Side-chain changes in a minibinder against a Streptomycetaceae helicase associated protein

The target was a helicase associated protein from Streptomycetaceae, possibly a single domain of it.

Target sequence: MEEIDPWWCPTWPITWQRTYAVARLWWLEADGQVDWTRLPEDTVFEGEQLGRWVKAQRGGWPGLEADQQDLLAAIGIAEDPELVAAKAATEAKPKVSRVERFQQGLAAFAAFVEREGHTRVPRSHREDGTALGAWVNNQKARQDKLTDEQRGQLAALGVEWA

Starting binder: SREAIERRKDNLLKRYQRFAAEAKYVKQKFKEYLAAKGGKADPKFPKDYRESIAYFIKKSRLARATFLRLKRLLAQ

Here is the predicted structure of the unmutated complex.
């Protein structure tokens, strides 16, 4: 019988613990010969987004508890100083205001309407990295929370406020 | 190749054993957590324990089923 992994900690998120078990399995099946720096980010293993998860641990290293860091190190996963620095720089930037987020969605919607000639955006449609279909649906569902100006801007593109 | 099927079979046996052990371990830790917390348990944790146990049991059963299929294939 193989040794039971004592990684379970009630105070950690359950998804962290499940994905760690999957990462350890990947490492064990490779007989401990894993170069995590070469793991493609889109790697999926046992239904878990292993590649994205590993990158997140390496880039979020300072936010991990010491025991989490020890567990990751035990299977060869280490901090990535470039990812840590990039994350710190991103978090230092001012957050995009609600107004700016609305204007970004509005600009993507305007581009769709100019190209397609209508306002019927499929729910799953993405425009220039924006989930435009979901965004448009959300604005319609939240119409009573929009300002008069915002409703007017959407109406100018062809949205009907019934 | 036969060698690739044999390697996959061996890996699936390891997966079966490991996931079964993880489920057993989480069940034991759940018992310990409840004993330590008594009536002060975070209501989220019973759901998290149940989901984790079910996750590992499902993975264990899938690995075992595939292992047995490959074992039968190699015996032909």
């Amino acid at each position: 019988m193989e040794e039971i992994d004592p990684w379970w900690c009630p105070t950690w998120p359950i998804t962290w613990q499940r994905t760690y078990a999957v990462a350890r399995l990947w490492w064990l099946e490779a007989d401990g010969q894993v170069d995590w720096t070469r793991l493609p980010e889109d790697t999926v293993f046992e239904g878990e987004q292993l590649g994205r998860w590993v990158k997140a641990q390496r880039g979020g290293w300072p936010g991990l508890e010491a025991d989490q860091q020890d567990l990751l190190a035990a299977i060869g996963i280490a901090e990535d100083p470039e990812l840590v620095a990039a994350k710190a720089a991103t978090e230092a930037k001012p957050k995009v205001s609600r107004v700016e987020r609305f204007q970004q969605g509005l600009a993507a919607f305007a581009a769709f309407v100019e190209r397609e000639g209508h306002t019927r955006v499929p729910r799953s449609h993405r425009e220039d990295g924006t989930a435009l279909g979901a965004w448009v649906n959300n604005q319609k569902a939240r119409q009573d929370k929009l300002t008069d100006e915002q409703r007017g801007q959407l109406a100018a593109l062809g949205v009907e406020w019934a | 190749s036969r060698e690739a099927i044999e390697r996959r079979k061996d890996n699936l046996l390891k997966r079966y054993q490991r996931f079964a052990a993880e489920a057993k371990y989480v069940k034991q830790k759940f018992k310990e957590y409840l004993a330590a917390k008594g009536g002060k348990a975070d209501p989220k944790f019973p759901k998290d324990y149940r989901e984790s146990i079910a996750y590992f049991i499902k993975k264990s059963r899938l690995a075992r089923a595939t292992f047995l299929r490959l074992k039968r294939l190699l015996a032909q």

All structures here were modelled, and every verdict on binding is a prediction drawn from those models, with nothing measured.

The starting design, a 76-residue minibinder, laid two helices against the target. On the first, binder R15 and F19 sat by target L25 and the acidic E46, while binder Y25, V26 and K29 gathered around target W8. On the second, binder Y49 and S52 also met target W8, binder Y55 and F56 rested on target R18, and binder K59 paired with target E46. Changes always refer to the binder, and each step was made on the running best and compared with it, beginning with this design.

1. E22I/K29T replaced a glutamate lying near the like-charged target D5 and a lysine resting on target W8. For this variant, the interface was predicted to bind far worse, and the model could not place the binder reliably. Losing the long lysine may have outweighed any relief of repulsion, though the two effects were not separated.

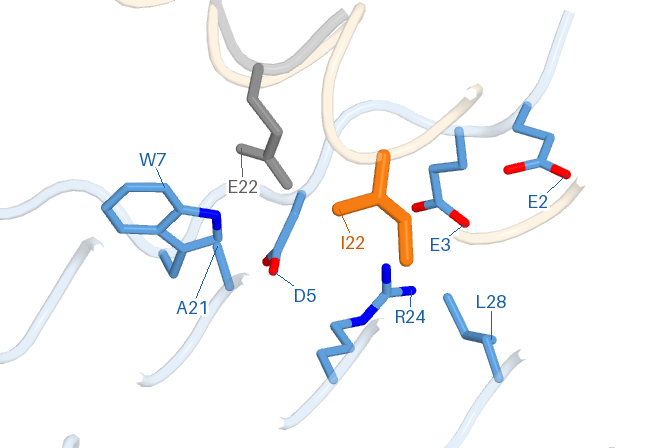
E22I laid onto the earlier pose near target D5, W7 and A21, with the old side chain gray, the new one orange and target residues blue. Only one of the repeated predictions is pictured each time, with dashes for its possible hydrogen bonds; the text counts only contacts that most of the models share.

2. R18M put methionine in place of an arginine that touched target E2, L25 and L28. With this change, the binder was expected to bind less strongly. No dependable pose emerged, so there were no new contacts to explain the loss.

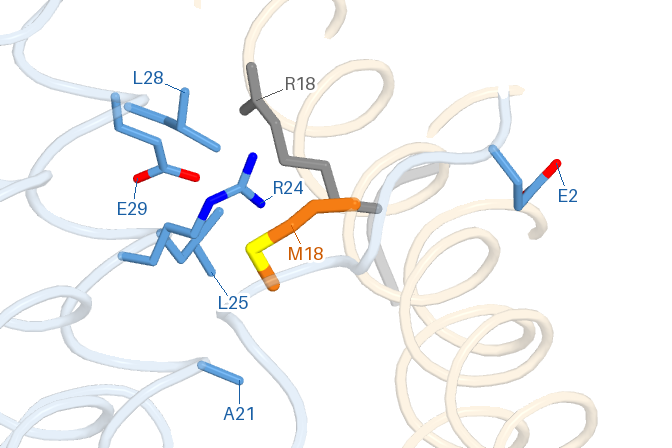
R18M with target E2, L25 and L28.

3. A21V enlarged a binder alanine that sat against target I4. The predicted effect on binding was negative, and the binder's placement became uncertain. A branched side chain may have been too bulky there, and valine also suits a helix less well than alanine.

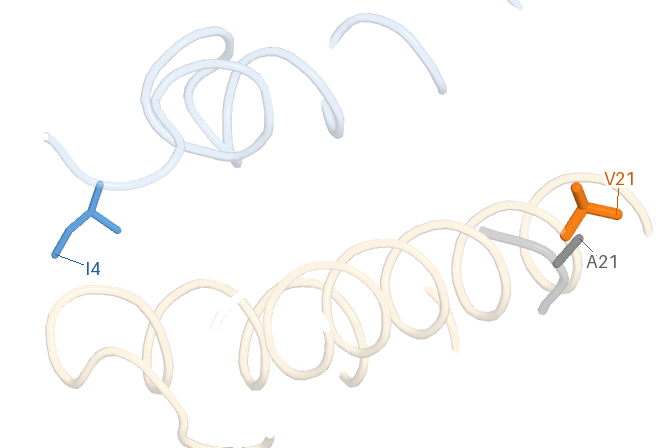
A21V beside target I4.

4. K29M changed only the lysine lying on target W8. The computed verdict was strongly destabilizing for binding, with no settled pose. Methionine keeps much of lysine's length, so the positive charge probably mattered in this design, perhaps through attraction to the tryptophan ring.

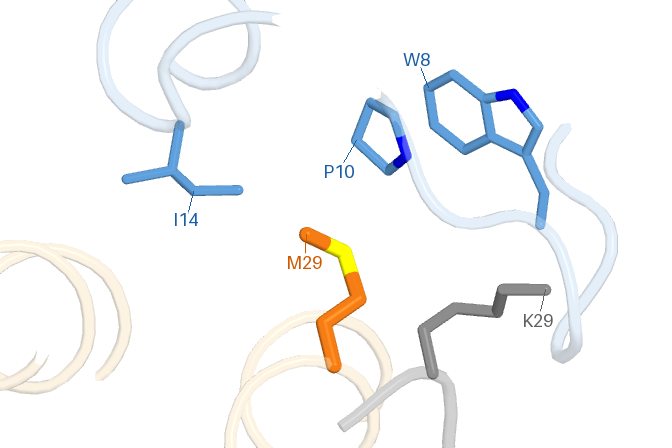
K29M with target W8, P10 and I14.

5. Y55D replaced a tyrosine that leaned on target R18 and hydrogen bonded to target E48. The predicted affinity was badly compromised, and the model found no convincing arrangement. The likely cost was losing a broad ring while bringing a negative charge toward target E46 and E48.

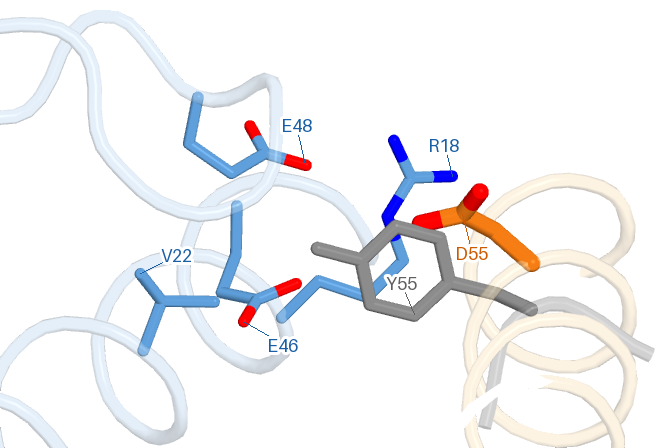
Y55D laid onto the earlier pose, with target R18, V22, E46 and E48.

6. R18S shortened the arginine that contacted target E2, L25 and L28. This variant was predicted to bind about the same, so the start remained the running best. The pose shifted: the serine hydrogen bonded to target R24, binder K14 to the backbone of target L28, and binder E22 to target Q17. These gains may have offset packing lost by binder R15 and F19.

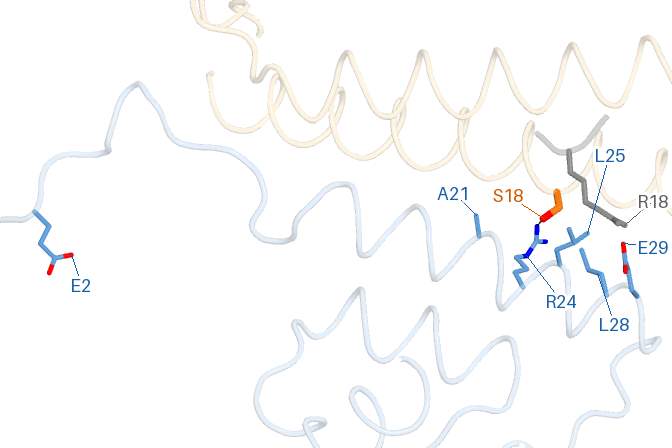
R18S with target E2, R24, L25 and L28.

7. K59R replaced a lysine that lay against target E46, forming a salt bridge and a hydrogen bond to its backbone. The binder was expected to bind more strongly, and this became the running best. Arginine kept the packing and salt bridge without the backbone bond. Elsewhere, binder S52 gained a hydrogen bond to target R18 and binder Y55 reached target V22, while binder Y25 left target P6. The benefit may have come from this wider resettling.

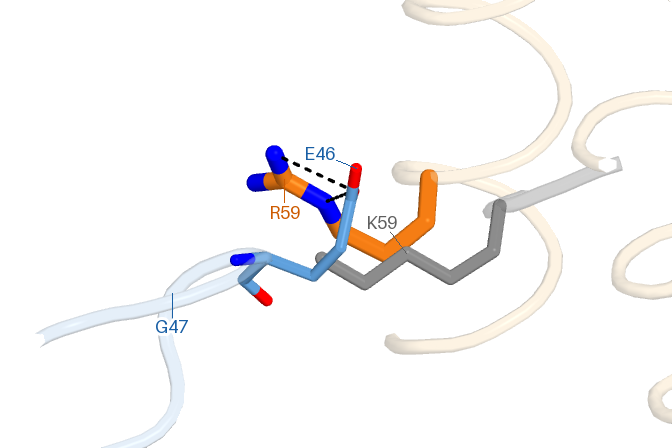
K59R beside target E46 and G47.

8. R15G/K29H removed an arginine that bridged to target E29 and E46 and lay on target L25 and F45, and also replaced the lysine on target W8. The modelled effect on binding was strongly negative, leaving no trustworthy pose. Either change could have been responsible, since glycine forfeits the salt bridges and loosens helices, while histidine is mostly uncharged.

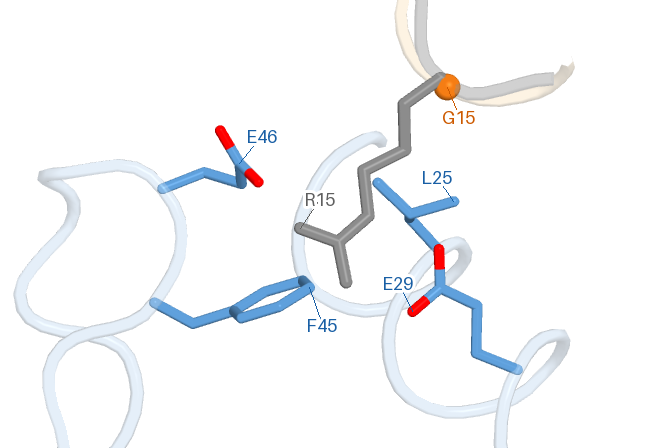
R15G laid onto the earlier pose, with target L25, E29, F45 and E46.

9. F19Y added a hydroxyl to a ring in contact with target L25 and E46. The prediction was roughly neutral for binding, and the change was not kept. Tyrosine held the same contacts and added a hydrogen bond to target E46, which perhaps only repaid the cost of taking those polar groups out of water.

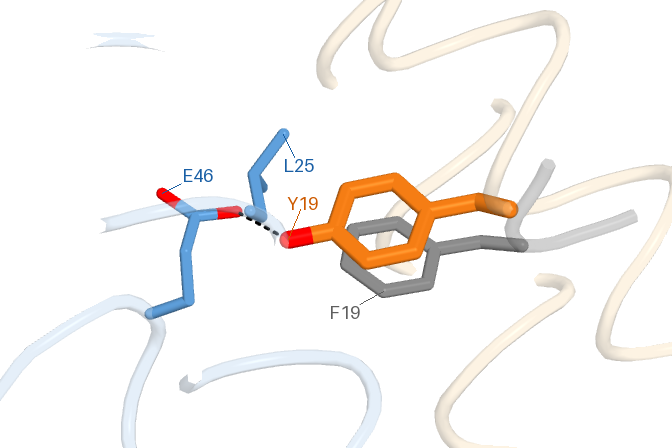
F19Y with target L25 and E46.

10. E22Y replaced the glutamate that sat close to the negative charge of target D5. The predicted affinity was greatly improved, and the change joined K59R in the running best. Tyrosine nestled against target I4, W8 and A21. Binder V26 and F56 also gained contact with target W8, while binder K29 lost it. Trading charge repulsion for aromatic packing on a largely nonpolar patch probably explained the gain.

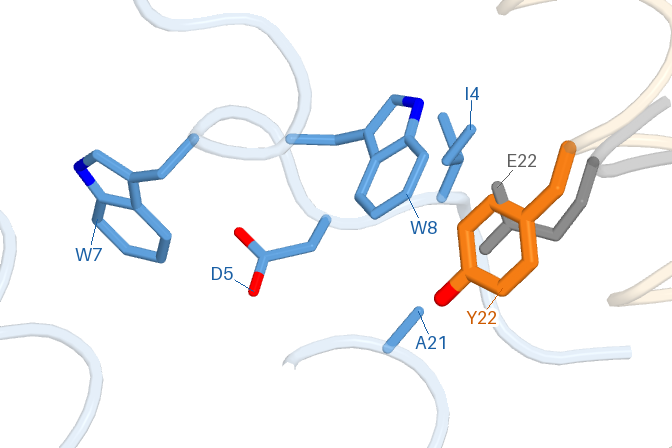
E22Y with target I4, D5, W8 and A21.

11. N11Y/R15W put aromatic rings in place of an asparagine touching target E29 and the arginine bridging target E29 and E46. For this variant, the interface was computed to bind far worse, and its geometry was unresolved. Extra bulk apparently could not stand in for a positive charge between those glutamates, although the tyrosine may also have hurt.

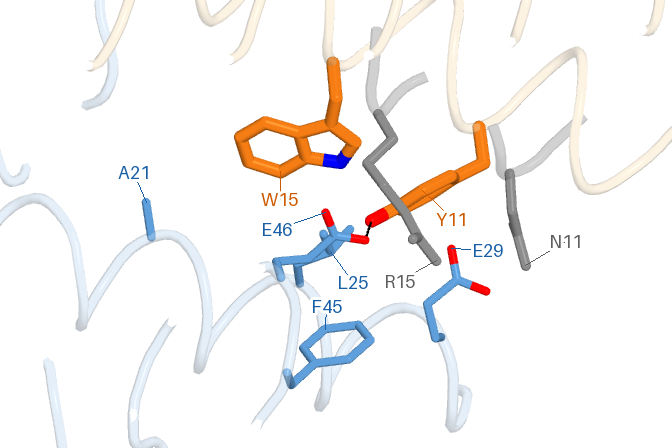
N11Y/R15W with target L25, E29, F45 and E46.

12. R18Y/R59S replaced two arginines. Binder R18 by then paired with target E2 but lay near the like-charged target R24, and binder R59 paired with target E46. The edited binder was predicted to bind less strongly. The tyrosine contacted target I4, A21, L25 and L28 and hydrogen bonded to the backbone of target A21, whereas the serine hardly reached target E46. Losing the salt bridge at position 59 plausibly outweighed whatever the ring offered.

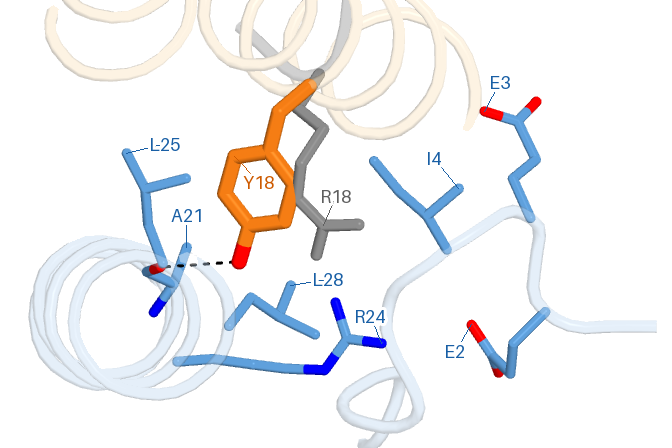
R18Y with target I4, A21, L25 and L28.

13. N11Y/R15V changed the asparagine next to target E29 and put valine in place of the arginine paired with target E29 and E46. The predicted effect on binding was strongly negative, with no reliable placement. A small nonpolar residue seemed no more able to replace the arginine than a large one, though both came with N11Y.

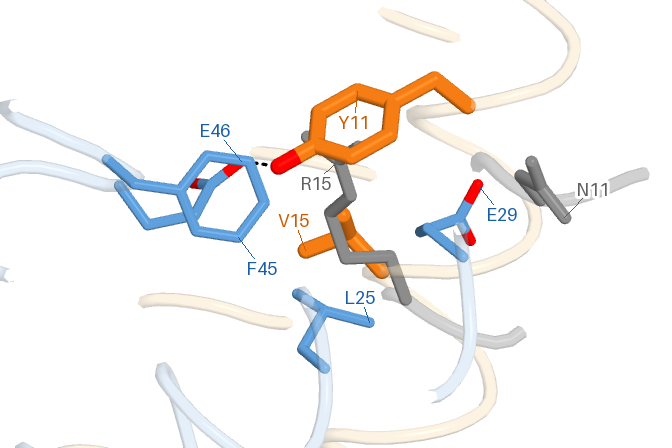
N11Y/R15V with target L25, E29, F45 and E46.

14. R15V/Y22A removed the same bridging arginine along with the tyrosine on target I4, W8 and A21. The computed verdict was strongly destabilizing for binding, and the model did not settle on a pose. The first helix had probably lost two separate footholds, so the damage could not be assigned to either alone.

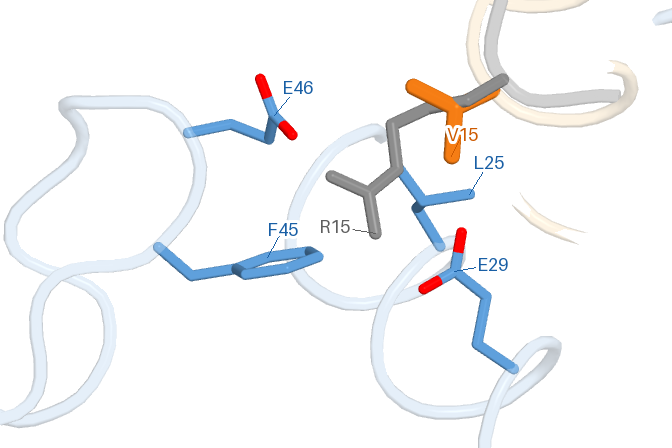
R15V laid onto the earlier pose, near target L25, E29 and E46.

15. Y49R replaced a tyrosine that, in the running best, rested on target I14. The modelled affinity was severely compromised, and no clear binding mode remained. A flexible, charged side chain was likely a poor substitute for a ring beside this nonpolar residue.

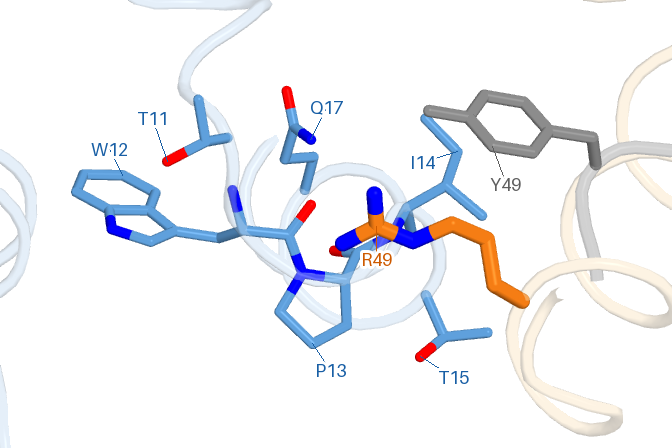
Y49R laid onto the earlier pose, near target W12, P13 and I14.

16. F19K/Y25W changed the phenylalanine on target L25 and E46 and the tyrosine on target I4 and W8. This variant was predicted to bind far worse and could not be positioned with confidence. Lysine may have covered the leucine poorly despite the nearby glutamate, or tryptophan may have been too large for its site.

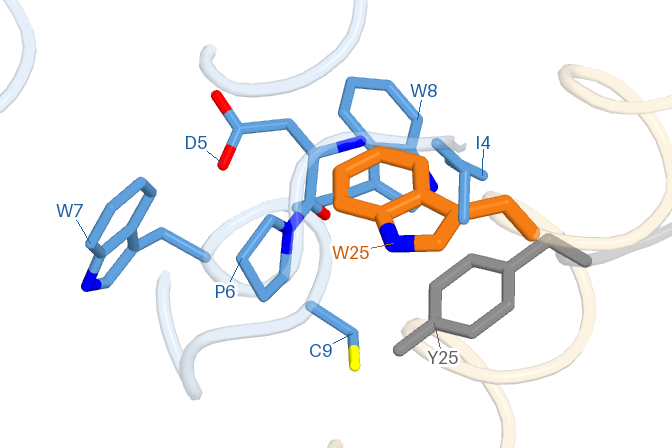
Y25W laid onto the earlier pose, near target I4, D5 and W8.

17. F56H replaced a phenylalanine lying against target W8 and R18. With this change alone, the binder was expected to bind much less strongly, and its pose was left in doubt. The site appeared to need a larger, more hydrophobic ring than histidine provides.

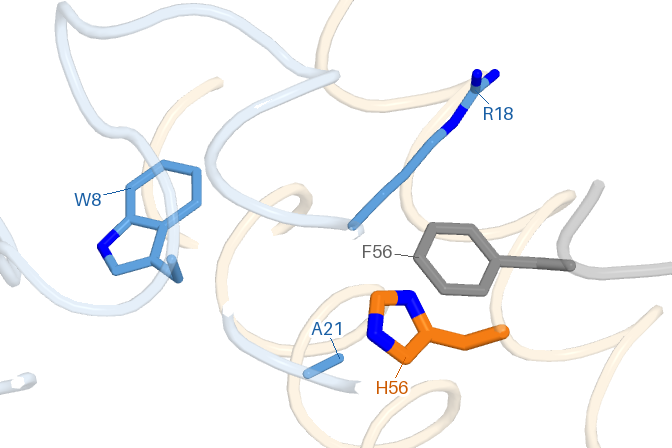
F56H with target W8, R18 and A21.

18. R18Y/F45R replaced the arginine near target E2 and R24 and a phenylalanine that had no consistent target contact by then. The predicted effect on binding was positive, and both changes entered the running best. Binder Y18 lay on target A21, L25 and L28 and hydrogen bonded to the backbone of target A21. Binder R45 hydrogen bonded to the backbone of target P10 and W12 and touched target I14. Meanwhile, binder Y22 traded contact with target W8 for target D5. Both new residues plausibly helped, but neither was tested alone.

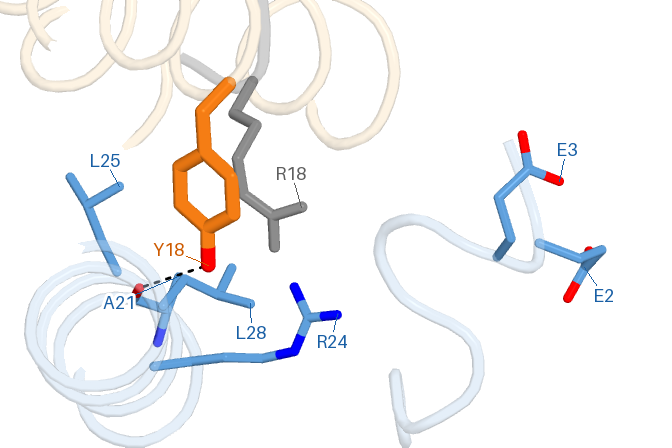
R18Y with target A21, R24, L25 and L28.

19. Y25L/Y55W replaced two tyrosines. Binder Y25 contacted target D5 and W8, binder Y55 lay on target R18, V22 and E48, and they hydrogen bonded to the target backbone at D5 and E46, respectively. The pair was predicted to destabilize binding and was dropped. Leucine only grazed its neighbours, tryptophan kept the packing without the backbone bond, and binder S52 lost its hydrogen bond to target R18. Any of these losses could have contributed.

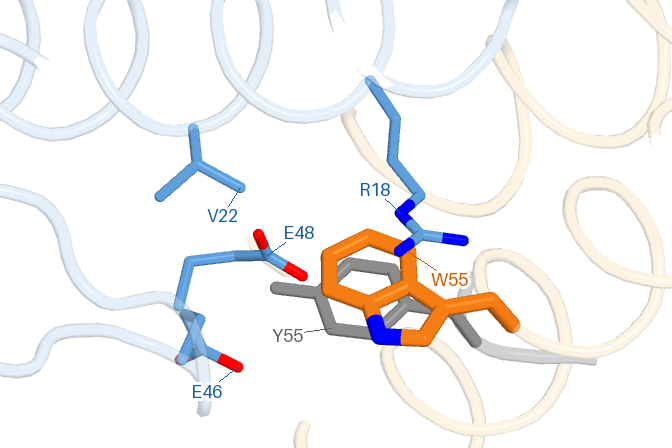
Y55W with target R18, V22, E46 and E48.

The best design overall came from step 18 and carried R18Y/E22Y/F45R/K59R. It was predicted to bind far better than the start, with a confidently modelled interface.

Final binder: SREAIERRKDNLLKRYQYFAAYAKYVKQKFKEYLAAKGGKADPKRPKDYRESIAYFIKRSRLARATFLRLKRLLAQ

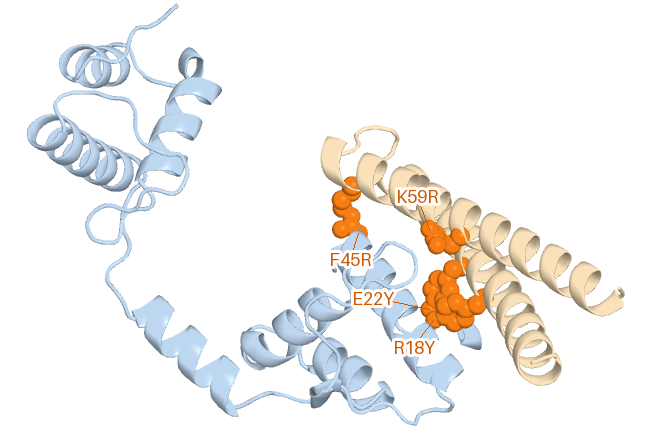
The final complex, with the target pale blue, the binder pale orange and the side chains that differ from the start as orange spheres.

Against this target, the predictions favored long, positive side chains facing the acidic patch: binder R15 between target E29 and E46, and binder R59 on target E46. Arginine outranked lysine at position 59. Every variant lacking R15 fared far worse, although each carried a second change.

Across the nonpolar surface, they favored aromatic rings. The clearest evidence, from single changes, supported binder Y22 by target I4 and A21, binder Y49 by target W8 and I14, and binder Y55 and F56 over target R18. Binder position 19 accepted phenylalanine or tyrosine. Binder Y18, Y25 and R45 each combined packing with hydrogen bonding to the target backbone, though their support came only from paired changes. In the starting design, the predictions also preferred a small alanine at binder position 21 and a charged lysine at 29.

The things to avoid, on these predictions, were acidic residues facing target D5 or E48, charged or small polar replacements for the second helix's rings at 49, 55 and 56, and giving up the salt bridges to target E29 and E46.